Edits to a minibinder against an Hpt domain-containing protein

The target was an Hpt domain-containing protein from Balneolaceae.

Target sequence: MLKLDLSYLEDITGGDAEVIQEMLILFIEDIPQQISEIKEAIQGNNLEEMASHAHKLKPTLQYVGLSEAYEIVKNLEQIGKSGEGKENVKELFQKLERNSEEFMPVLKSHASSLD

Starting binder: SRSERRIRRMLERARRIRARAERQGDRNALALAPIFEDLFDSRFGDGGDADPRTAERLERLLDLFEALLRQ

In silico complex, binder last:
Amino acid sequence: MLKLDLSYLEDITGGDAEVIQEMLILFIEDIPQQISEIKEAIQGNNLEEMASHAHKLKPTLQYVGLSEAYEIVKNLEQIGKSGEGKENVKELFQKLERNSEEFMPVLKSHASSLD
Amino acid sequence: SRSERRIRRMLERARRIRARAERQGDRNALALAPIFEDLFDSRFGDGGDADPRTAERLERLLDLFEALLRQ
């Protein structure tokens, strides 16, 4: 079962639920949008744009402890910057999509529980 | 424009939050500024359209960060 790690956010906010909730709402909006931009970049064969959007998504995934998604996105970023390993891009992106189908409901459920 | 002034004001607020956290020696408050900056860059860094709802949420986040600094 996929687990979040919010200990970093809890530590830096002193456990303030309102602050954590607002951050999670912003992350929940940002993640699908960056994944969509990565998809469009891949479809357009634009590795530079893929790397740019992967770069922007990385810290968000790290802040909530989504380590598998973080590693996938880090790999996509590095492929886009180096140009090496582009044959792996489609498989990596499919893994990211599958992973997000699992973690997005968990993020949303947690944000709702902080009401 | 109004949009440019709103964005400039947000960046100025983020700078003040960072400066205040530095003066207070508040390690937790210093960590808040990078989160705002990452979200800001993700949403506005491409020079694309500024979604008013996203801007409003980022401003609310700054409000909350400022309130934390008062504690």

All structures and binding outcomes here were predicted from modeled interfaces, not measured.

The first candidate was P34G/S42A/L64H. In the binder, Pro34 grazed target Tyr63, Ser42 hydrogen-bonded to target Asp30 and Gln34, and Leu64 lay against target Glu18, Val19 and Glu22. The combination was predicted to be neutral. Ala42 lost the hydrogen bonds and His64 lost Glu22, but binder Arg43 gained a salt bridge to target Glu29, perhaps compensating. The starting design was kept.

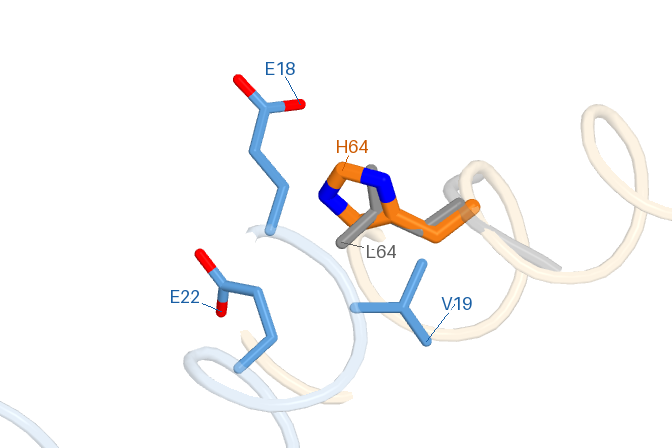
L64H beside target Glu18, Val19 and Glu22, with the old side chain gray, the new one orange and target residues blue. The close-ups each come from a single predicted structure, whose polar contacts are dashed; the discussion ignores those that don't recur across predictions.

L39I/L68A changed two binder leucines: Leu39 in helix 2, against target Leu26 and Phe27, and Leu68 in helix 3, against target Thr13, Asp16 and Val19. This candidate was a poorer predicted binder. Ile39 kept both partners, whereas Ala68 made no lasting contact, and binder Asn28 and Leu61 also lost interactions. Alanine was probably too short, although neither edit was tested alone.

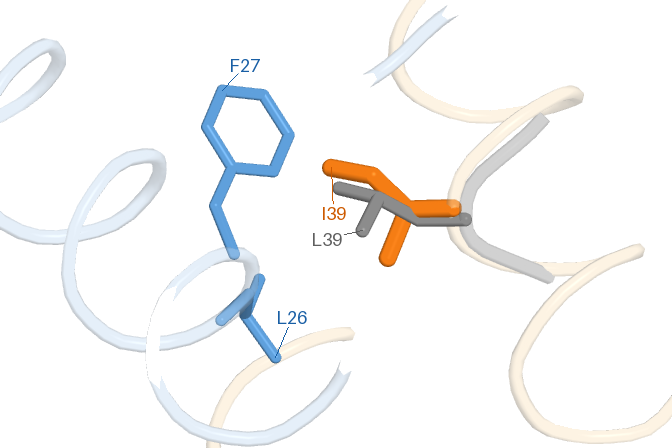
L39I with target Leu26 and Phe27.

Next came N28P/R43V/T54A. Binder Asn28 hydrogen-bonded to the backbone of target Asp11 and touched Ile12, Arg43 formed a salt bridge with target Asp30 and a hydrogen bond with Gln33, and Thr54 brushed target Glu29. The edits were expected to hurt. Pro28 retained only Ile12, Val43 no longer reached the target, and Ala54 remained marginal. The lost polar bonds may account for the decline.

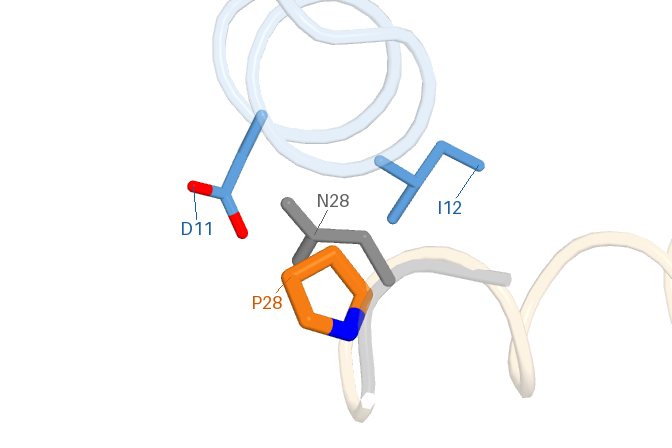
N28P near target Asp11 and Ile12.

L32Q/L68F replaced binder Leu32, which rested on target Ile12, and Leu68, beside target Thr13, Asp16 and Val19. The candidate was expected to be a much weaker binder. It could not be placed reliably on the target, so its contacts were unknown. A polar amide against isoleucine and a bulky ring at position 68 were both plausible causes.

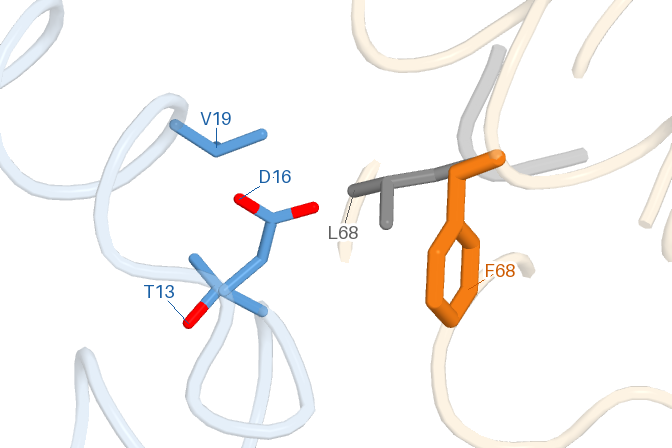
L68F with target Thr13, Asp16 and Val19.

N28D/L61E/L64F altered the binder's hydrogen-bond donor to target Asp11 and two helix 3 leucines. Leu61 had contacted target Glu22, Met23 and Leu26, and Leu64 had contacted target Glu18, Val19 and Glu22. The set was predicted to be strongly deleterious. No dependable binding arrangement emerged. Aspartate cannot donate the bond that asparagine did, and two new negative charges probably suited this acidic surface poorly.

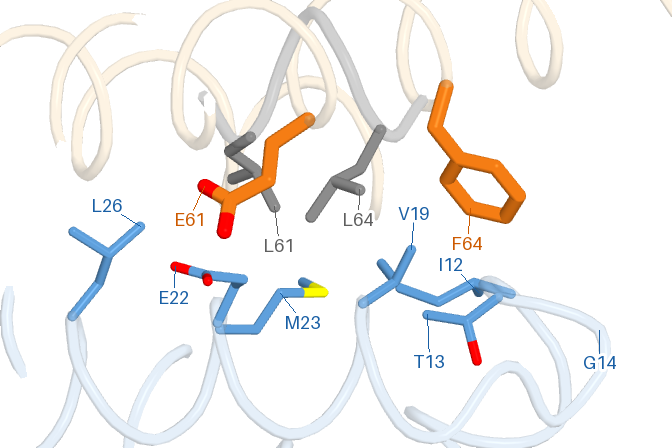
L61E and L64F among target residues including Val19, Glu22, Met23 and Leu26.

In I35M/F65M, methionine replaced binder Ile35, which met target Met23, Phe27 and Tyr63, and binder Phe65, which met target Val19. The result was a far poorer predicted binder. Its position on the target was uncertain, but flexible side chains may have fitted this hydrophobic patch less well than the more rigid originals.

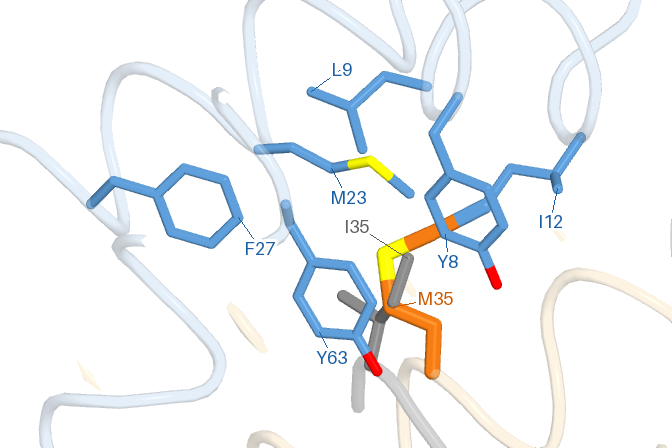
I35M with target Met23, Phe27, Tyr63 and their neighbors.

R57Q/L68Q removed binder Arg57, which lay along target Ile25 and Leu26 and paired with Glu29, together with Leu68, next to target Thr13, Asp16 and Val19. This was expected to hurt severely. Gln57 kept Leu26 but traded the salt bridge for a hydrogen bond, and Gln68 only skimmed the surface. Losing both charge pairing and nonpolar contact was the likely reason. The starting design remained the best design so far.

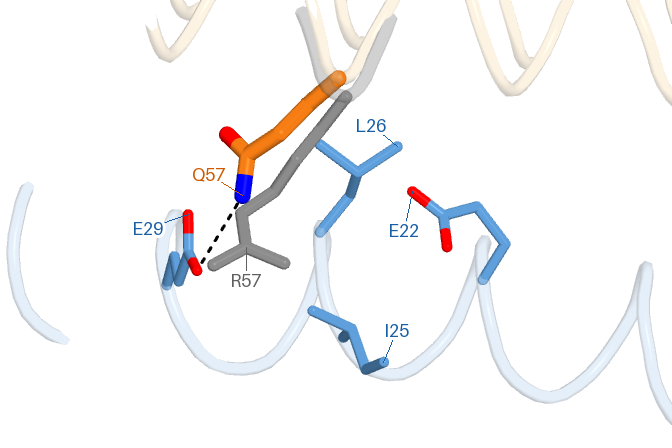
R57Q with target Glu22, Ile25, Leu26 and Glu29.

R15D/I35V/R43F combined an edit at binder Arg15, away from the interface in helix 1, with edits at Ile35, against target Met23, Phe27 and Tyr63, and Arg43, bonded to target Asp30 and Gln33. The candidate was expected to be a stronger binder and became the best design so far. Asp15 stayed clear of the target, Val35 kept Met23 and Tyr63, and Phe43 lay across target Glu29, Asp30 and Gln33. The ring's broad contact may have made up for the salt bridge in a way valine could not, but no single edit could be credited.

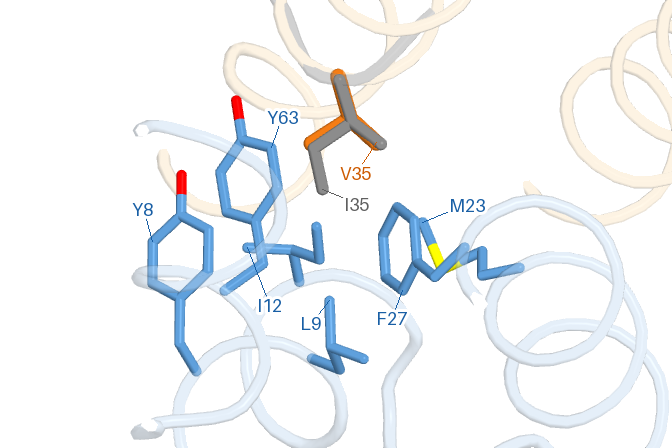
I35V among target residues including Met23, Phe27 and Tyr63.

On that background, L32M/T54I changed binder Leu32, on target Ile12, and Thr54, just within reach of target Glu29. The pair was predicted to be neutral and was not kept. Met32 extended to target Thr13 and Met23, and Ile54 settled against Glu29. These gains were possibly offset by the loss of binder Arg57's salt bridge to Glu29 and Leu68's contact with Thr13.

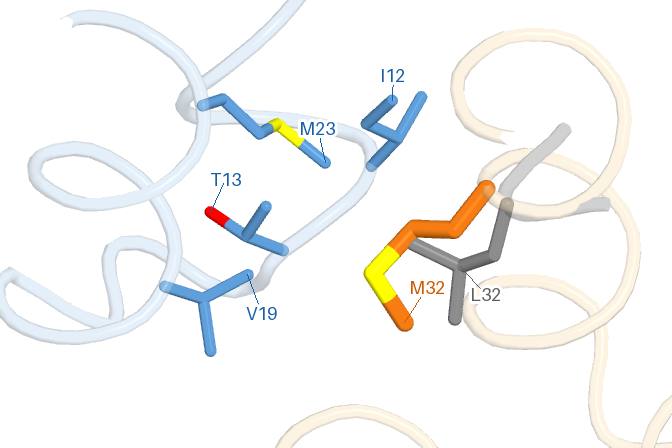
L32M with target Ile12, Thr13, Val19 and Met23.

P34Q/T54I edited two fringe residues of the binder, Pro34 near target Tyr63 and Thr54 near target Glu29. It was predicted to be beneficial, and both edits joined the best design so far. Binder Gln34 still only grazed Tyr63, Ile54 contacted Glu29, and Val35 reached target Phe27, while Arg57 gave up its salt bridge to Glu29. The previous candidate showed similar shifts, so contacts did not explain the gain. Removing proline may have steadied helix 2, although the earlier set containing P34G brought no improvement.

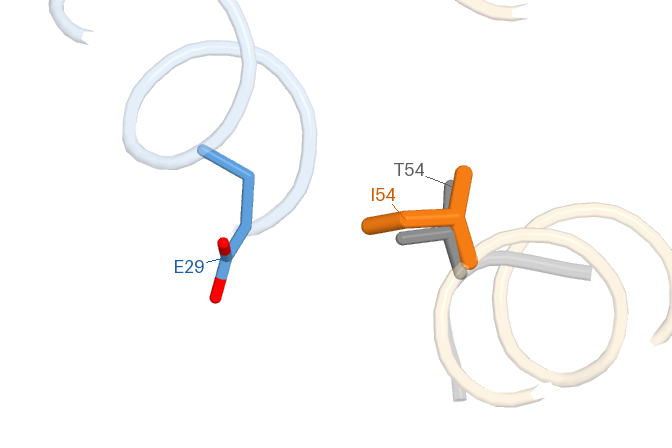
T54I beside target Glu29.

L32M/D46G changed binder Leu32, against target Ile12, and the loop residue Asp46, which formed a salt bridge with target Lys56. The candidate was neither a better nor a poorer predicted binder. Met32 kept Ile12, and Gly46 made only slight contact with Lys56. That salt bridge seemed to contribute little, perhaps because it was exposed to water.

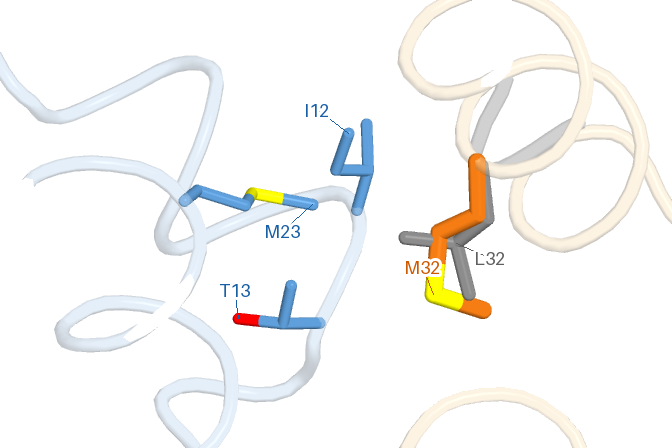
L32M near target Ile12, Thr13 and Met23.

F43Y/F65W/L68I edited binder Phe43, across target Glu29, Asp30 and Gln33; Phe65, now on target Val19 and Met23; and Leu68, now on target Thr13 alone. A much weaker binder was expected. Tyr43 kept only Asp30, Trp65 had no lasting contact, and Ile68 moved to Val19. Binder Val35 also lost target Met23 and Phe27, suggesting that the larger rings or the reshaped residue 68 had shifted the binder off the hydrophobic patch.

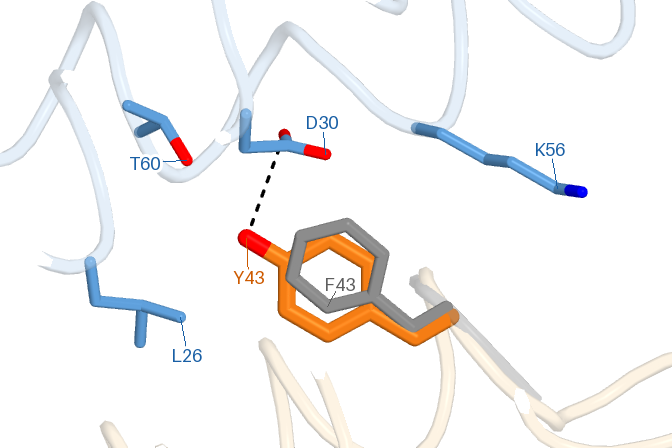
F43Y, with the old binder laid onto the new pose, near target Leu26, Asp30, Lys56 and Thr60.

E4Q/L32M/D46G involved binder Glu4, which had no regular target partner, Leu32 on target Ile12, and Asp46 paired with target Lys56. It was expected neither to help nor to hurt. Gln4 stayed off the interface, Met32 held Ile12, and the salt bridge disappeared, again suggesting that it was dispensable.

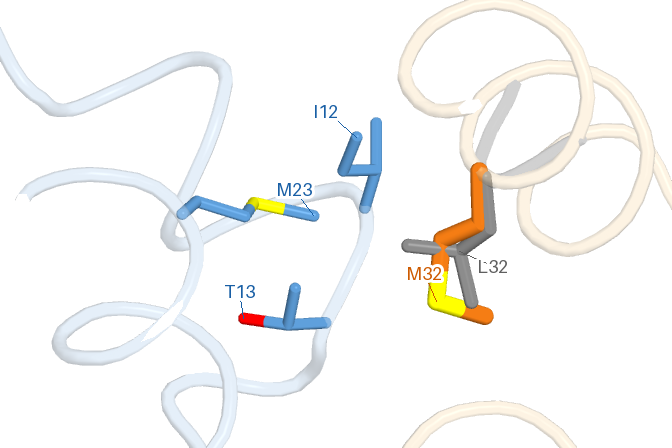
L32M with target Ile12, Thr13 and Met23.

L32M/F65L exchanged binder Leu32, on target Ile12, and Phe65, on target Val19 and Met23. The edits were predicted to be neutral. Leu65 made only light contact, but binder Met32 and Leu61 both reached Met23, possibly making up for the missing ring.

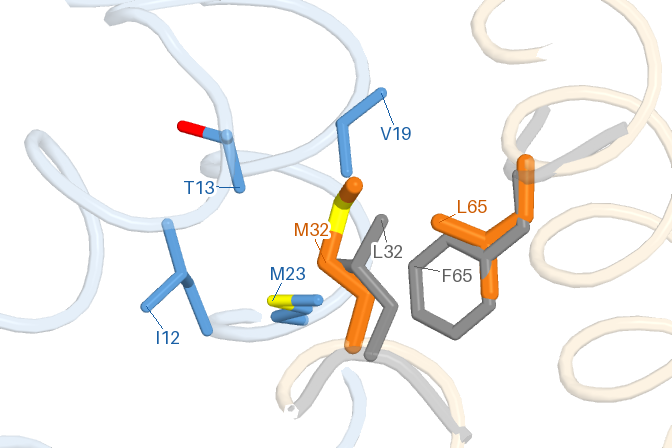
L32M and F65L around target Ile12, Thr13, Val19 and Met23.

In E4Q/D63E, neither binder Glu4 nor Asp63 had made lasting contact with the target. The candidate was a comparable predicted binder. The replacements made none either, as might be expected of conservative edits outside the interface.

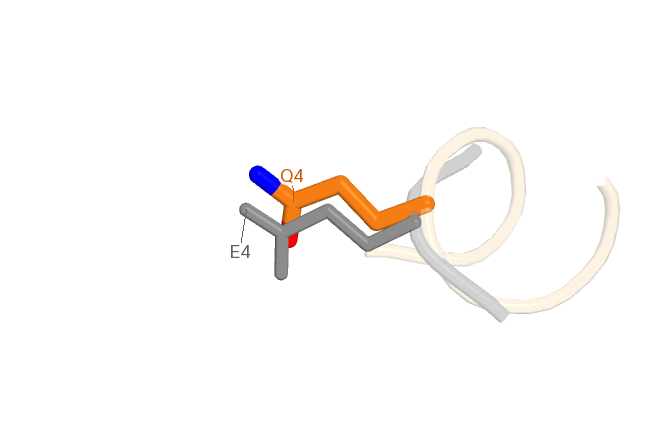
E4Q, with no target residue close enough to be drawn.

Q34L/L64V changed binder Gln34, at the edge of target Tyr63, and Leu64, against target Glu18, Val19 and Glu22. Little change in binding was expected. Leu34 remained peripheral and Val64 preserved all the leucine's partners, so a smaller aliphatic side chain appeared sufficient there. The best design so far was unchanged.

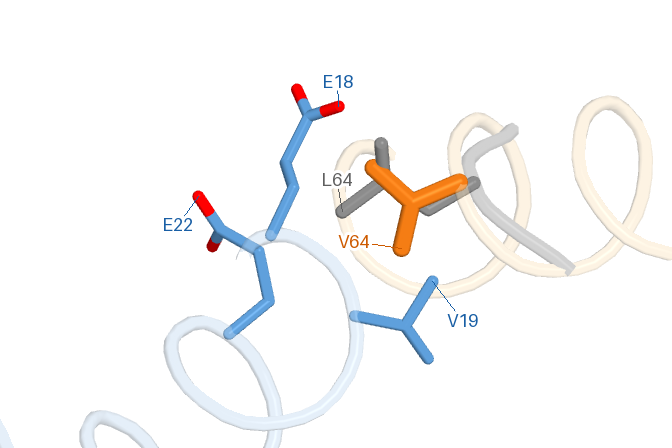
L64V with target Glu18, Val19 and Glu22.

S42F/R57Q/R60S replaced binder Ser42, hydrogen-bonded to target Asp30 and Gln34, and Arg57 and Arg60, which by then both formed salt bridges with target Glu22. The set was predicted to be deleterious. Phe42 rested on target Asp30, Gln33 and Gln34 without those hydrogen bonds, Gln57 kept only target Leu26, and Ser60 scarcely reached Glu22. The added ring probably could not repay the lost polar interactions.

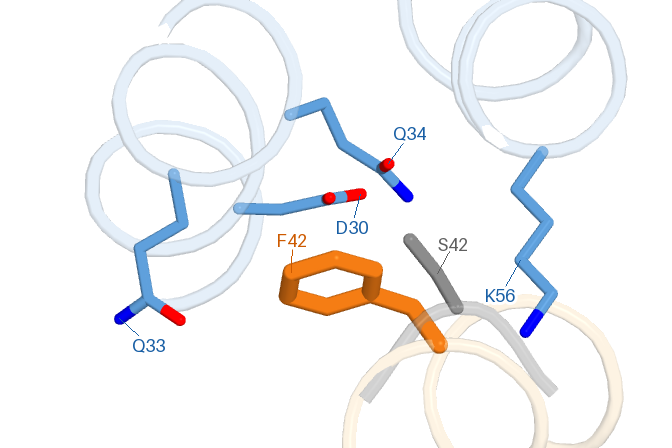
S42F with target Asp30, Gln33, Gln34 and Lys56.

The best design overall carried R15D/P34Q/I35V/R43F/T54I. It had a confidently modeled interface and was expected to be a much stronger binder than the starting design.

Final binder: SRSERRIRRMLERADRIRARAERQGDRNALALAQVFEDLFDSFFGDGGDADPRIAERLERLLDLFEALLRQ

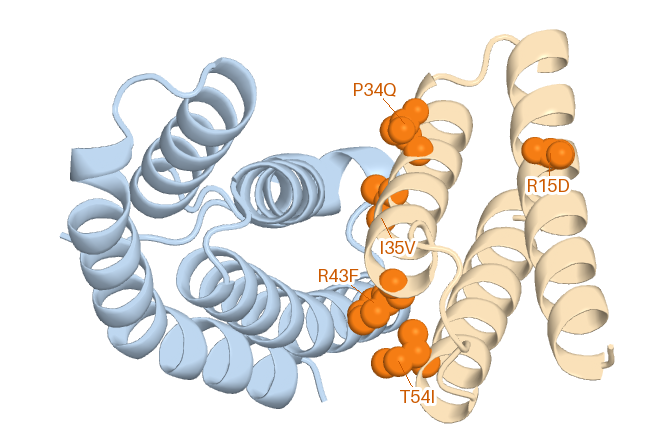
The whole final complex, with the target pale blue, the binder pale orange and side chains that differ from the start as orange spheres.

The predictions favored a nonpolar face on binder helices 2 and 3, covering target Ile12, Val19, Met23, Leu26 and Phe27. That face used leucine or methionine at binder position 32, valine at 35, leucines at 39, 58, 61 and 68, leucine or valine at 64, and phenylalanine at 65, or leucine alongside Met32. At the rim, the favored design placed binder Phe43 and Ile54 against target Glu29 and had no proline at 34. It retained hydrogen bonds from binder Asn28 to the target Asp11 backbone and from Asp38 to target Tyr63, with Arg57 and Arg60 facing target Glu22. The bonds made by binder Ser42 and Asp46 appeared less important.

Every candidate that replaced binder Asn28, Arg57 or Leu68 was a poorer predicted binder. The predictions also disfavored sets that put glutamine at 32, glutamate at 61, methionines at 35 and 65, or larger rings at 43 and 65. Because edits always came in groups, these preferences remained inferences for any single position.